The starting design was a 114-residue nanobody, modelled against a DUF3006 domain-containing protein from Bacillaceae.

Target sequence: MSSDGKYTVDQFEGDYAVLLFRPDESIVVNVKKQELPPTVKEGDILHVSFNSQNAVTSAVILEDETKSARKTAEDLIKKLRNK

Starting binder: QVQLVESGGGLVQVGGSLRLSCVVSGSIFSSSLVGWYRQAPGKRREMVADITSSGILIYAGSVKGRFTISRDNAKKTSYLQMNNVKPEDTGVYYCRLGRDDPYWGQGTQVTVSS

A model of the two together, with the target as the first chain:
């Protein structure tokens, strides 16, 4: 049963978006791209809600968390490249 | 041929409520994602809420719990119920229809005053 909670949009594969559960990234949920807002991009963090049949019923784009996560990733990449 | 007409904008006091409507001319409404976007002066247009053709509700974090999007396919109309409005909700609200080649309305002004 899929848990309500925070997911990261990892990538888009065909007609699907691959979401990683933030508390445990080994948990993957595939959602049709047509069930997400057209402005969603890789790296966005969403709070996703599911019904009792594991279907997505709603999502909230967490803009502040997305911005913070992207800044952290950018800073790490700069450090790795600057060695 | 496809036209979107927003209405319901205006002046509203902080903490108040306002209901926006978007009437769509065209048979594609029922099969299309519909959304509401807003743009404040000097800022980029941002997503406020989307509702998919299957009824999935998606909100910006800044409006969650305060705004509700809905659709009425028989009337080819989407609604944005804005409750507990804040000064940062001020802007031009646009209706969007579709994903890849979207149609846009002309916009309706919402001004939140204290």
């Amino acid at each position: 049963m899929s848990s309500d909670g925070k997911y990261t949009v990892d990538q888009f594969e065909g007609d699907y978006a691959v979401l990683l559960f933030r508390p445990d990234e080994s948990i993957v949920v595939n959602v049709k791209k047509q069930e997400l807002p057209p402005t969603v991009k890789e790296g966005d963090i969403l709070h996703v809600s599911f019904n009792s049949q594991n279907a997505v019923t709603s999502a909230v784009i967490l803009e502040d968390e997305t911005k913070s996560a992207r800044k952290t990733a950018e800073d790490l990449i700069k450090k790795l490249r600057n060695k | 041929q496809v036209q979107l007409v927003e209405s319901g904008g205006g002046l509203v006091q902080v903490g108040g409520s306002l209901r926006l409507s978007c009437v769509v001319s065209g048979s594609i409404f029922s099969s299309s994602l519909v959304g509401w976007y807003r743009q404040a002066p000097g800022k980029r247009r941002e997503m406020v809420a989307d509702i998919t053709s299957s009824g999935i509700l998606i909100y910006a974090g800044s409006v969650k719990g305060r705004f509700t999007i809905s659709r009425d396919n028989a009337k080819k109309t989407s609604y944005l119920q804005m409750n507990n409005v804040k000064p940062e909700d001020t802007g031009v609200y646009y209706c969007r229809l579709g994903r890849d080649d979207p149609y846009w309305g002309q916009g309706t002004q919402v001004t939140v005053s204290s």

All structures and binding effects here were computed, and none were measured. Numbering runs sequentially along each chain rather than following an antibody scheme.

The binder's CDR2 lay along a target strand, with binder L57, Y59 and the adjoining framework residue G61 making backbone hydrogen bonds to target T57, A59 and I61. Nearby, binder M47 and I58 rested against P37 of a target loop, binder L33 and R96 against P38, and binder Y37 against T39. From CDR3, R99 reached the target backbone at K33 and L36. This design served as the first reference, meaning the best design so far, on which each new mutation was made.

## Design 1: position 58

If I to V at position 58 was applied to the binder, binding was predicted to go up. This CDR2 isoleucine had touched target L36, P37 and A59. Valine kept P37 and A59 and exchanged L36 for I61, so it may have settled more comfortably into this hydrophobic patch. It became the reference.

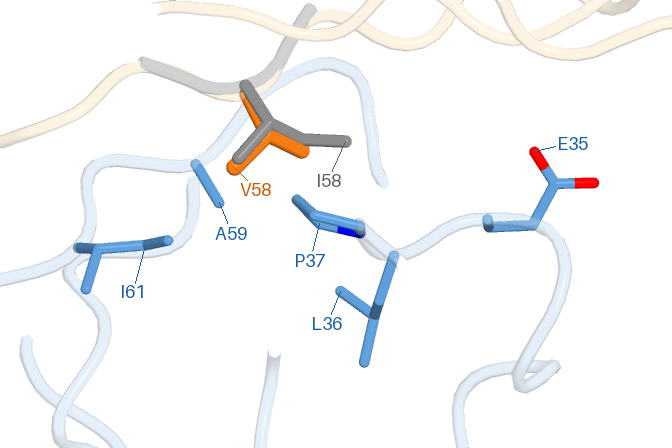
I to V at position 58, with the old side chain gray, the new one orange, and target residues including L36, P37, A59 and I61 blue. Throughout, dashed lines are the polar contacts of just the one model drawn; the text follows the consensus of the predictions, so the two can differ.

## Design 2: position 99

Binding-wise, the variant with R to G at position 99 was predicted to be severely impaired. Arginine had hydrogen-bonded to the backbone of target K33 and L36 while lying against Q34 and P38. Glycine has no side chain to do either job, and the design could not be placed reliably on the target.

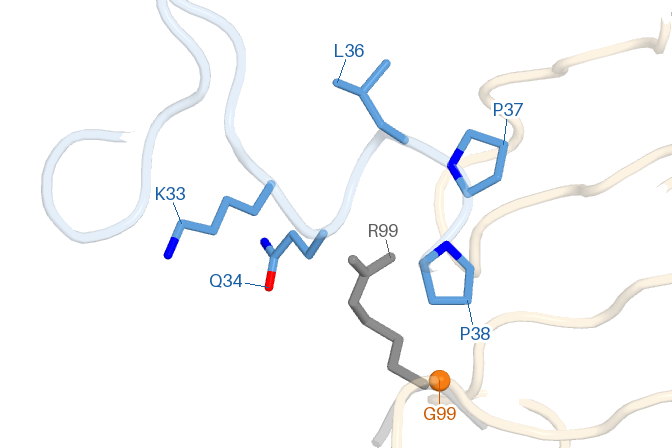
R to G at position 99, overlaid on the reference pose beside target K33, Q34, L36 and P38.

## Design 3: position 52

It seemed from the prediction that T to K at position 52 made the binder hold far less strongly than the reference. There, this CDR2 threonine touched and hydrogen-bonded to target E35. Lysine could in principle pair with glutamate, but no dependable pose emerged, perhaps because it was too long for the space.

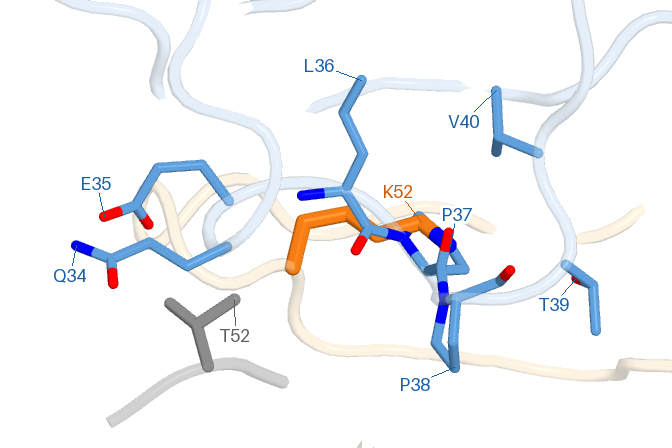
T to K at position 52, overlaid on the reference pose near target Q34 through V40.

## Design 4: position 96

With R to W at position 96, predicted binding weakened sharply. This CDR3 arginine had leaned on target P38. Aromatic rings often suit proline, but tryptophan left the binding mode uncertain, possibly because its rigid bulk could not follow arginine's flexible path.

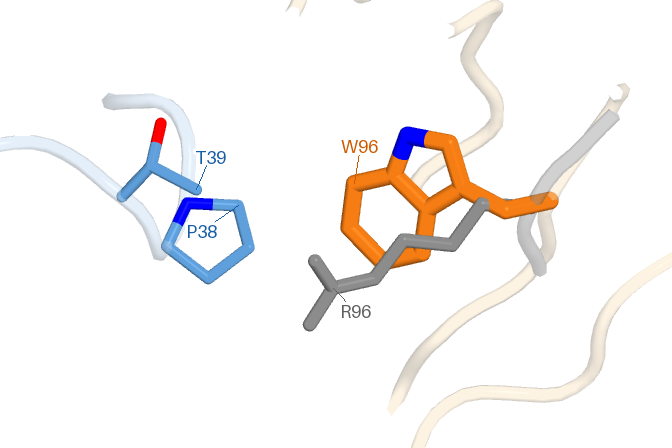
R to W at position 96, overlaid on the reference pose near target P38 and T39.

## Design 5: position 99

Relative to the reference, R to K at position 99 made the modelled interaction much weaker. Lysine kept the positive charge yet gave no trustworthy pose. That suggested the bonds to the backbone of target K33 and L36 depended on arginine's flat guanidinium group and its spread of hydrogen-bond donors.

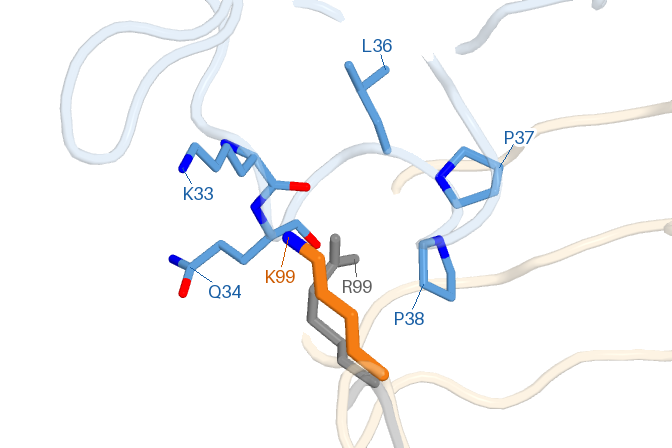
R to K at position 99, overlaid on the reference pose beside target K33, Q34, L36 and P38.

## Design 6: position 59

If the binder took Y to F at position 59, binding was expected to rise. This CDR2 residue kept its backbone hydrogen bonds to target A59 and I61, which do not involve tyrosine's hydroxyl, while binder T52 lost its hydrogen bond to target E35. The contacts did not explain the gain. Binder F59 joined V58 in the reference.

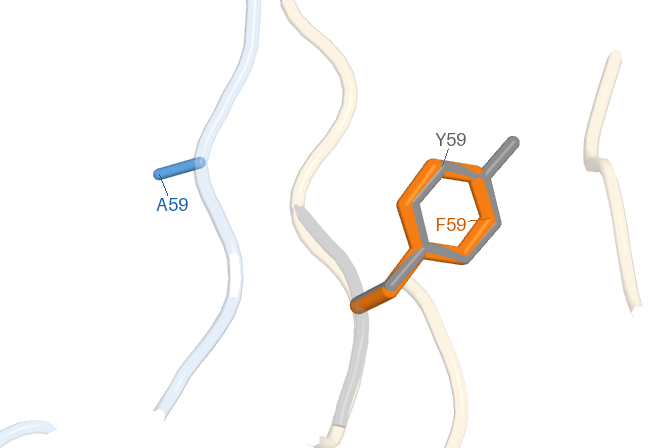
Y to F at position 59, next to target A59.

## Design 7: position 57

In terms of predicted binding, the variant with L to F at position 57 was badly impaired. This CDR2 leucine had paired its backbone with target T57 and A59, whereas phenylalanine yielded no convincing complex. Either residue can make those bonds, so the side chain may have helped position the strand.

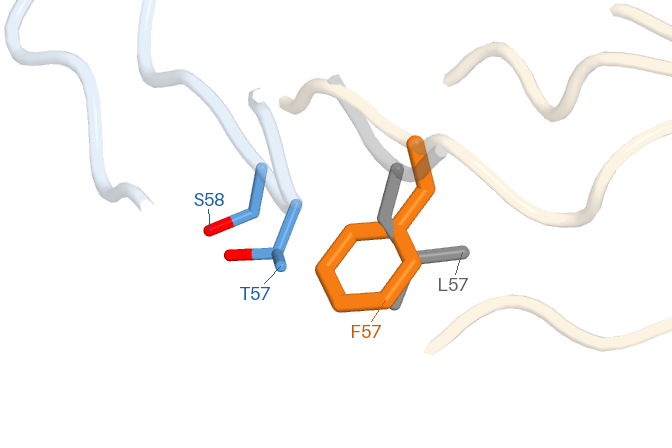
L to F at position 57, overlaid on the reference pose beside target T57 and S58.

## Design 8: position 96

The variant with R to F at position 96 appeared, as modelled, to bind far less strongly than the reference. Its placement was too uncertain to show any replacement for arginine's contact with target P38. A ring smaller than tryptophan's apparently did not suit this spot either.

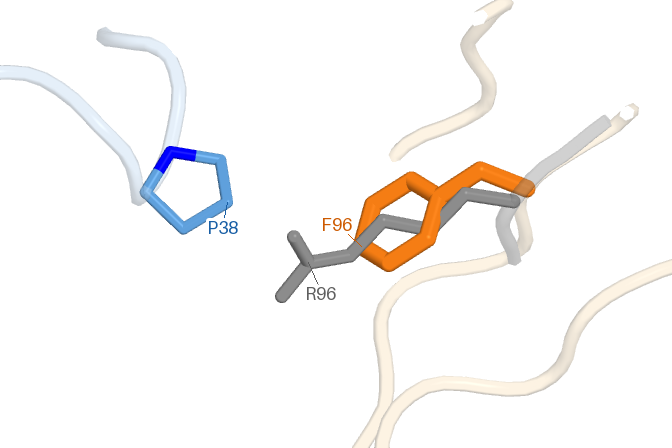
R to F at position 96, overlaid on the reference pose near target P38.

## Design 9: position 56

With I to V at position 56, computed binding improved. The shorter CDR2 side chain still touched target E35 and the target's own V56, and binder T52 regained its hydrogen bond to E35. Trimming a carbon may have let this part of the loop sit better. The mutation was carried forward.

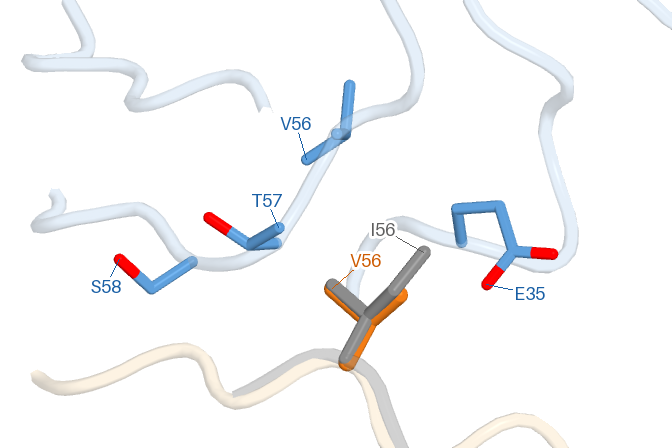
I to V at position 56, among target E35, V56, T57 and S58.

## Design 10: position 52

Compared with the reference, T to R at position 52 made the predicted interaction far weaker. Threonine's packing and hydrogen bond with target E35 gave way to an unresolved pose. As with lysine, the extra length probably outweighed any charge attraction.

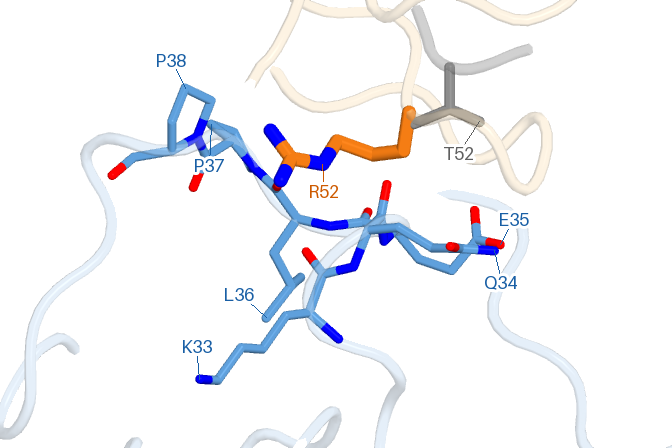
T to R at position 52, overlaid on the reference pose near target K33 through P38.

## Design 11: position 99

If R to E at position 99 was introduced, binding was predicted to drop steeply. No reliable complex was found. Charged glutamate cannot donate hydrogen bonds as arginine had to target K33 and L36, and it would likely sit poorly beside their backbone carbonyls.

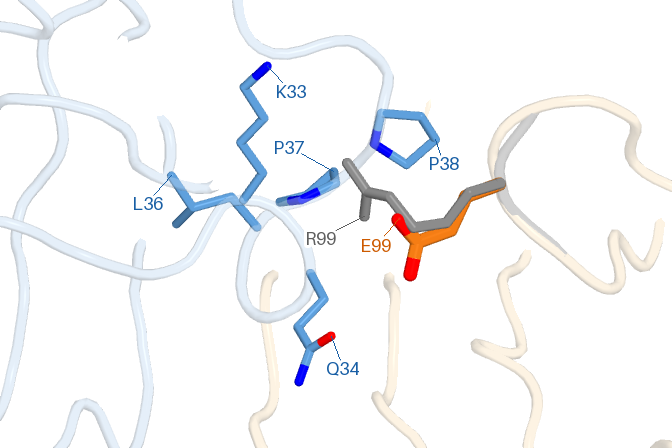
R to E at position 99, overlaid on the reference pose beside target K33, Q34, L36 and P38.

## Design 12: position 58

Binding-wise, the variant with V to F at position 58 was predicted to be improved. Valine had touched target P37, A59 and I61. Phenylalanine gave up I61, kept the others and spread onto E35, L36 and P38, while binder V56 picked up target T57.

In exchange, binder D50 stopped packing against target P37, and binder T52 lost both its packing and its hydrogen bond with target E35. The ring's broad coverage of the loop plausibly outweighed those losses. Since the smaller valine had earlier beaten isoleucine, shape seemed to matter more than size alone. This design became the reference.

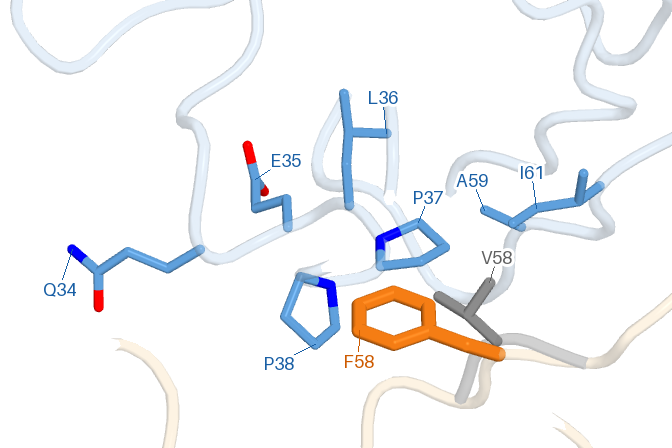
V to F at position 58, with target Q34 through P38, A59 and I61.

## Design 13: position 58

It seemed from the modelling that the variant with F to Y at position 58 bound much less strongly than the reference. Phenylalanine had nestled between target A59 and the stretch from E35 to P38, but tyrosine could not be placed with confidence. Its added hydroxyl may have lacked room or a polar partner at a site that had accepted three nonpolar side chains.

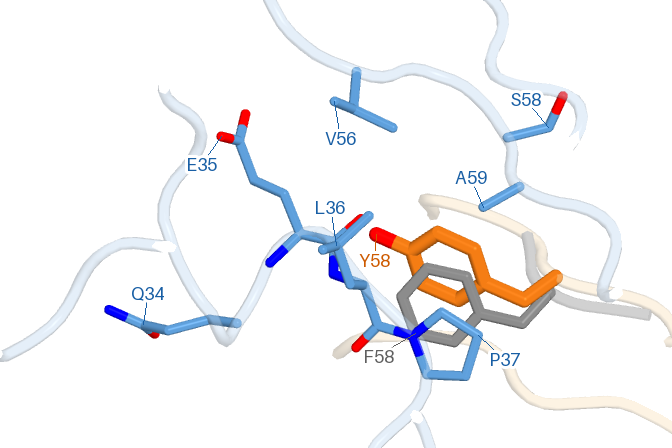
F to Y at position 58, overlaid on the reference pose near target E35, L36, P37, V56 and A59.

## Design 14: position 57

With L to P at position 57, expected binding weakened greatly. The pose became doubtful. Proline lacks the backbone NH used in strand pairing, so it probably disrupted the bonds to target T57 and A59, besides removing whatever leucine's side chain contributed.

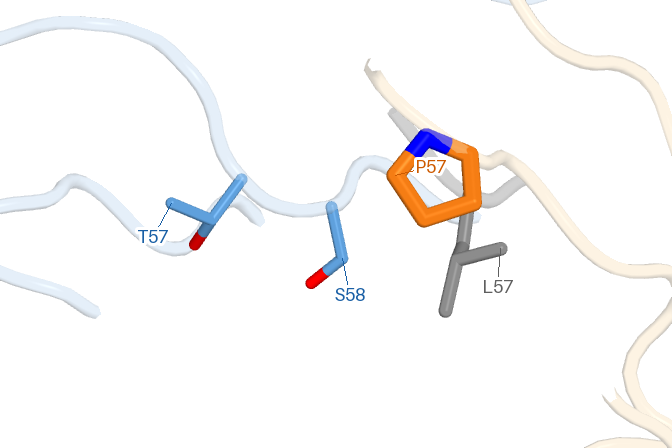
L to P at position 57, beside target T57 and S58.

## Design 15: position 50

Relative to the reference, D to T at position 50 made the computed interaction much weaker. This CDR2 aspartate had only grazed target P38, yet threonine left no credible pose. So slight a contact did not explain the loss, though a role in shaping the binder itself was possible.

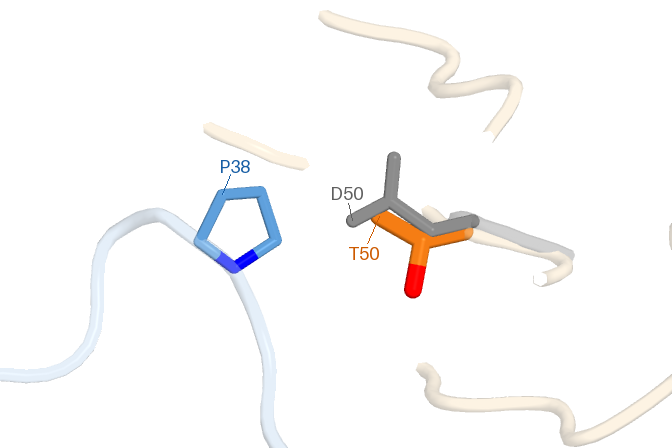
D to T at position 50, overlaid on the reference pose near target P38.

## Design 16: position 96

If R to Q at position 96 was applied, binding was expected to fall a long way. Arginine had rested on target P38, and glutamine gave no settled arrangement. Because glutamine is smaller and flexible, bulk alone could not account for the losses at this position. Arginine's reach or charge probably mattered.

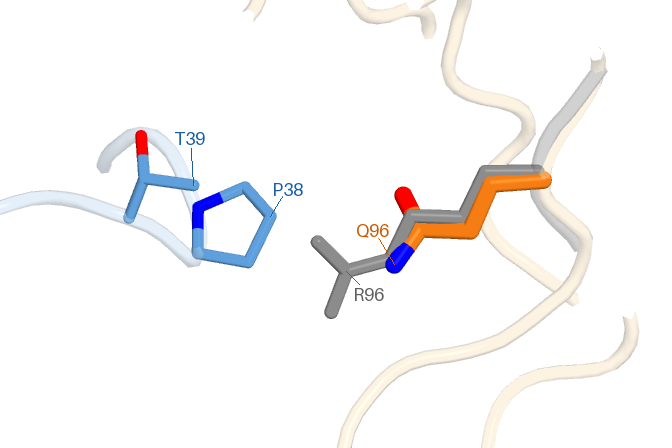
R to Q at position 96, overlaid on the reference pose near target P38 and T39.

## Design 17: position 99

For predicted binding, R to K at position 99, now made on the updated reference, was heavily damaging. Lysine only brushed target Q34, without arginine's bonds to K33 and L36 or its contact with P38. Binder F59 gained target V60, but binder Y37 came off target T39 and binder R96 off target P38. This suggested that R99 helped hold its neighbours against the target loop.

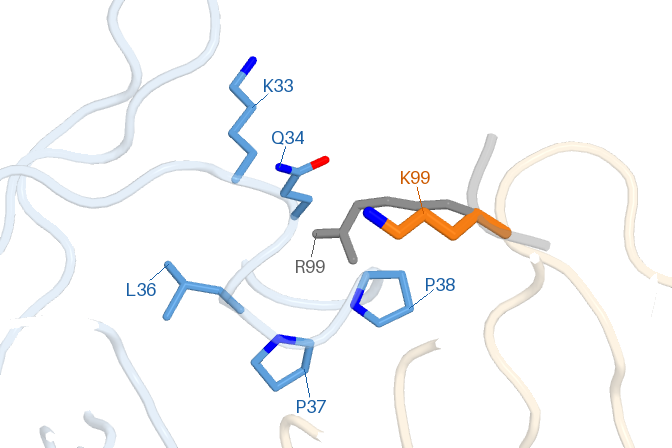
R to K at position 99, beside target K33, Q34, L36 and P38.

## Design 18: position 99

The variant with R to V at position 99 seemed, by prediction, to bind far less strongly than the reference. Its position on the target was unclear. Short, nonpolar valine presumably could neither reach nor hydrogen-bond to the backbone of target K33 and L36.

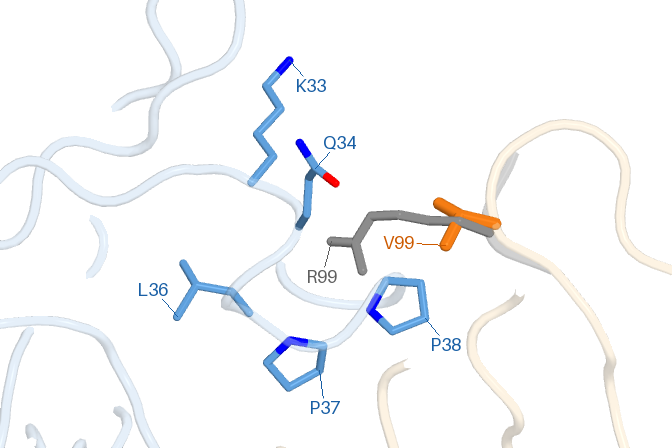
R to V at position 99, overlaid on the reference pose beside target K33, Q34, L36 and P38.

## Design 19: position 57

With L to A at position 57, modelled binding weakened severely. Alanine could in principle keep leucine's backbone bonds to target T57 and A59, yet no well-defined pose resulted. Taken with phenylalanine and proline, this pointed to a need for leucine's shape that the contacts did not explain.

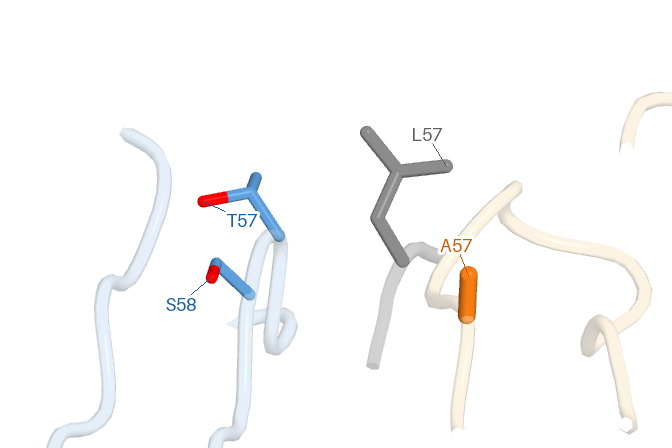
L to A at position 57, beside target T57 and S58.

## The overall best and what it taught

Design 12 was the best, with predicted binding far better than the start. It carried I to V at position 56, I to F at position 58 (by way of valine) and Y to F at position 59.

Final binder: QVQLVESGGGLVQVGGSLRLSCVVSGSIFSSSLVGWYRQAPGKRREMVADITSSGVLFFAGSVKGRFTISRDNAKKTSYLQMNNVKPEDTGVYYCRLGRDDPYWGQGTQVTVSS

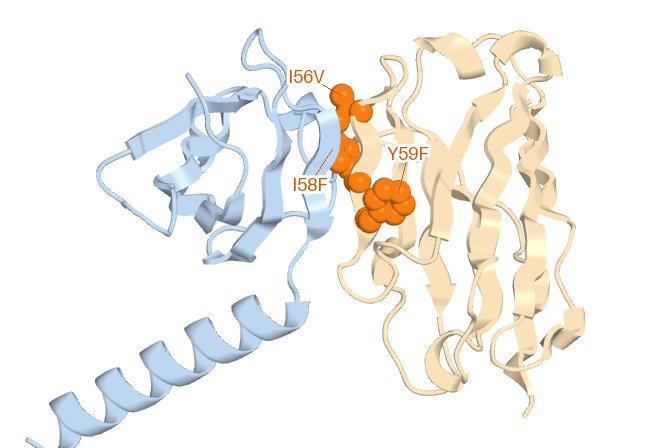
The whole final complex, with the target pale blue, the binder pale orange and the side chains that differ from the start as orange spheres.

The predictions favored a binder that paired the backbone of its positions 57, 59 and 61 with the target strand from T57 to I61 while covering the target loop around P37 and P38. In CDR2, they preferred a small hydrophobic valine at 56, leucine at 57, and phenylalanine at both 58 and 59. In CDR3, they favored arginine at 96 against target P38, and arginine at 99 to bond with the backbone of target K33 and L36. Binder L33, Y37, M47 and K64 also supplied packing but were never varied.

By the same predictions, the binder changes to avoid were long cationic side chains at 52, a hydroxyl on the ring at 58, threonine in place of D50, and every replacement tried for L57, R96 or R99, including the seemingly conservative lysine at 99.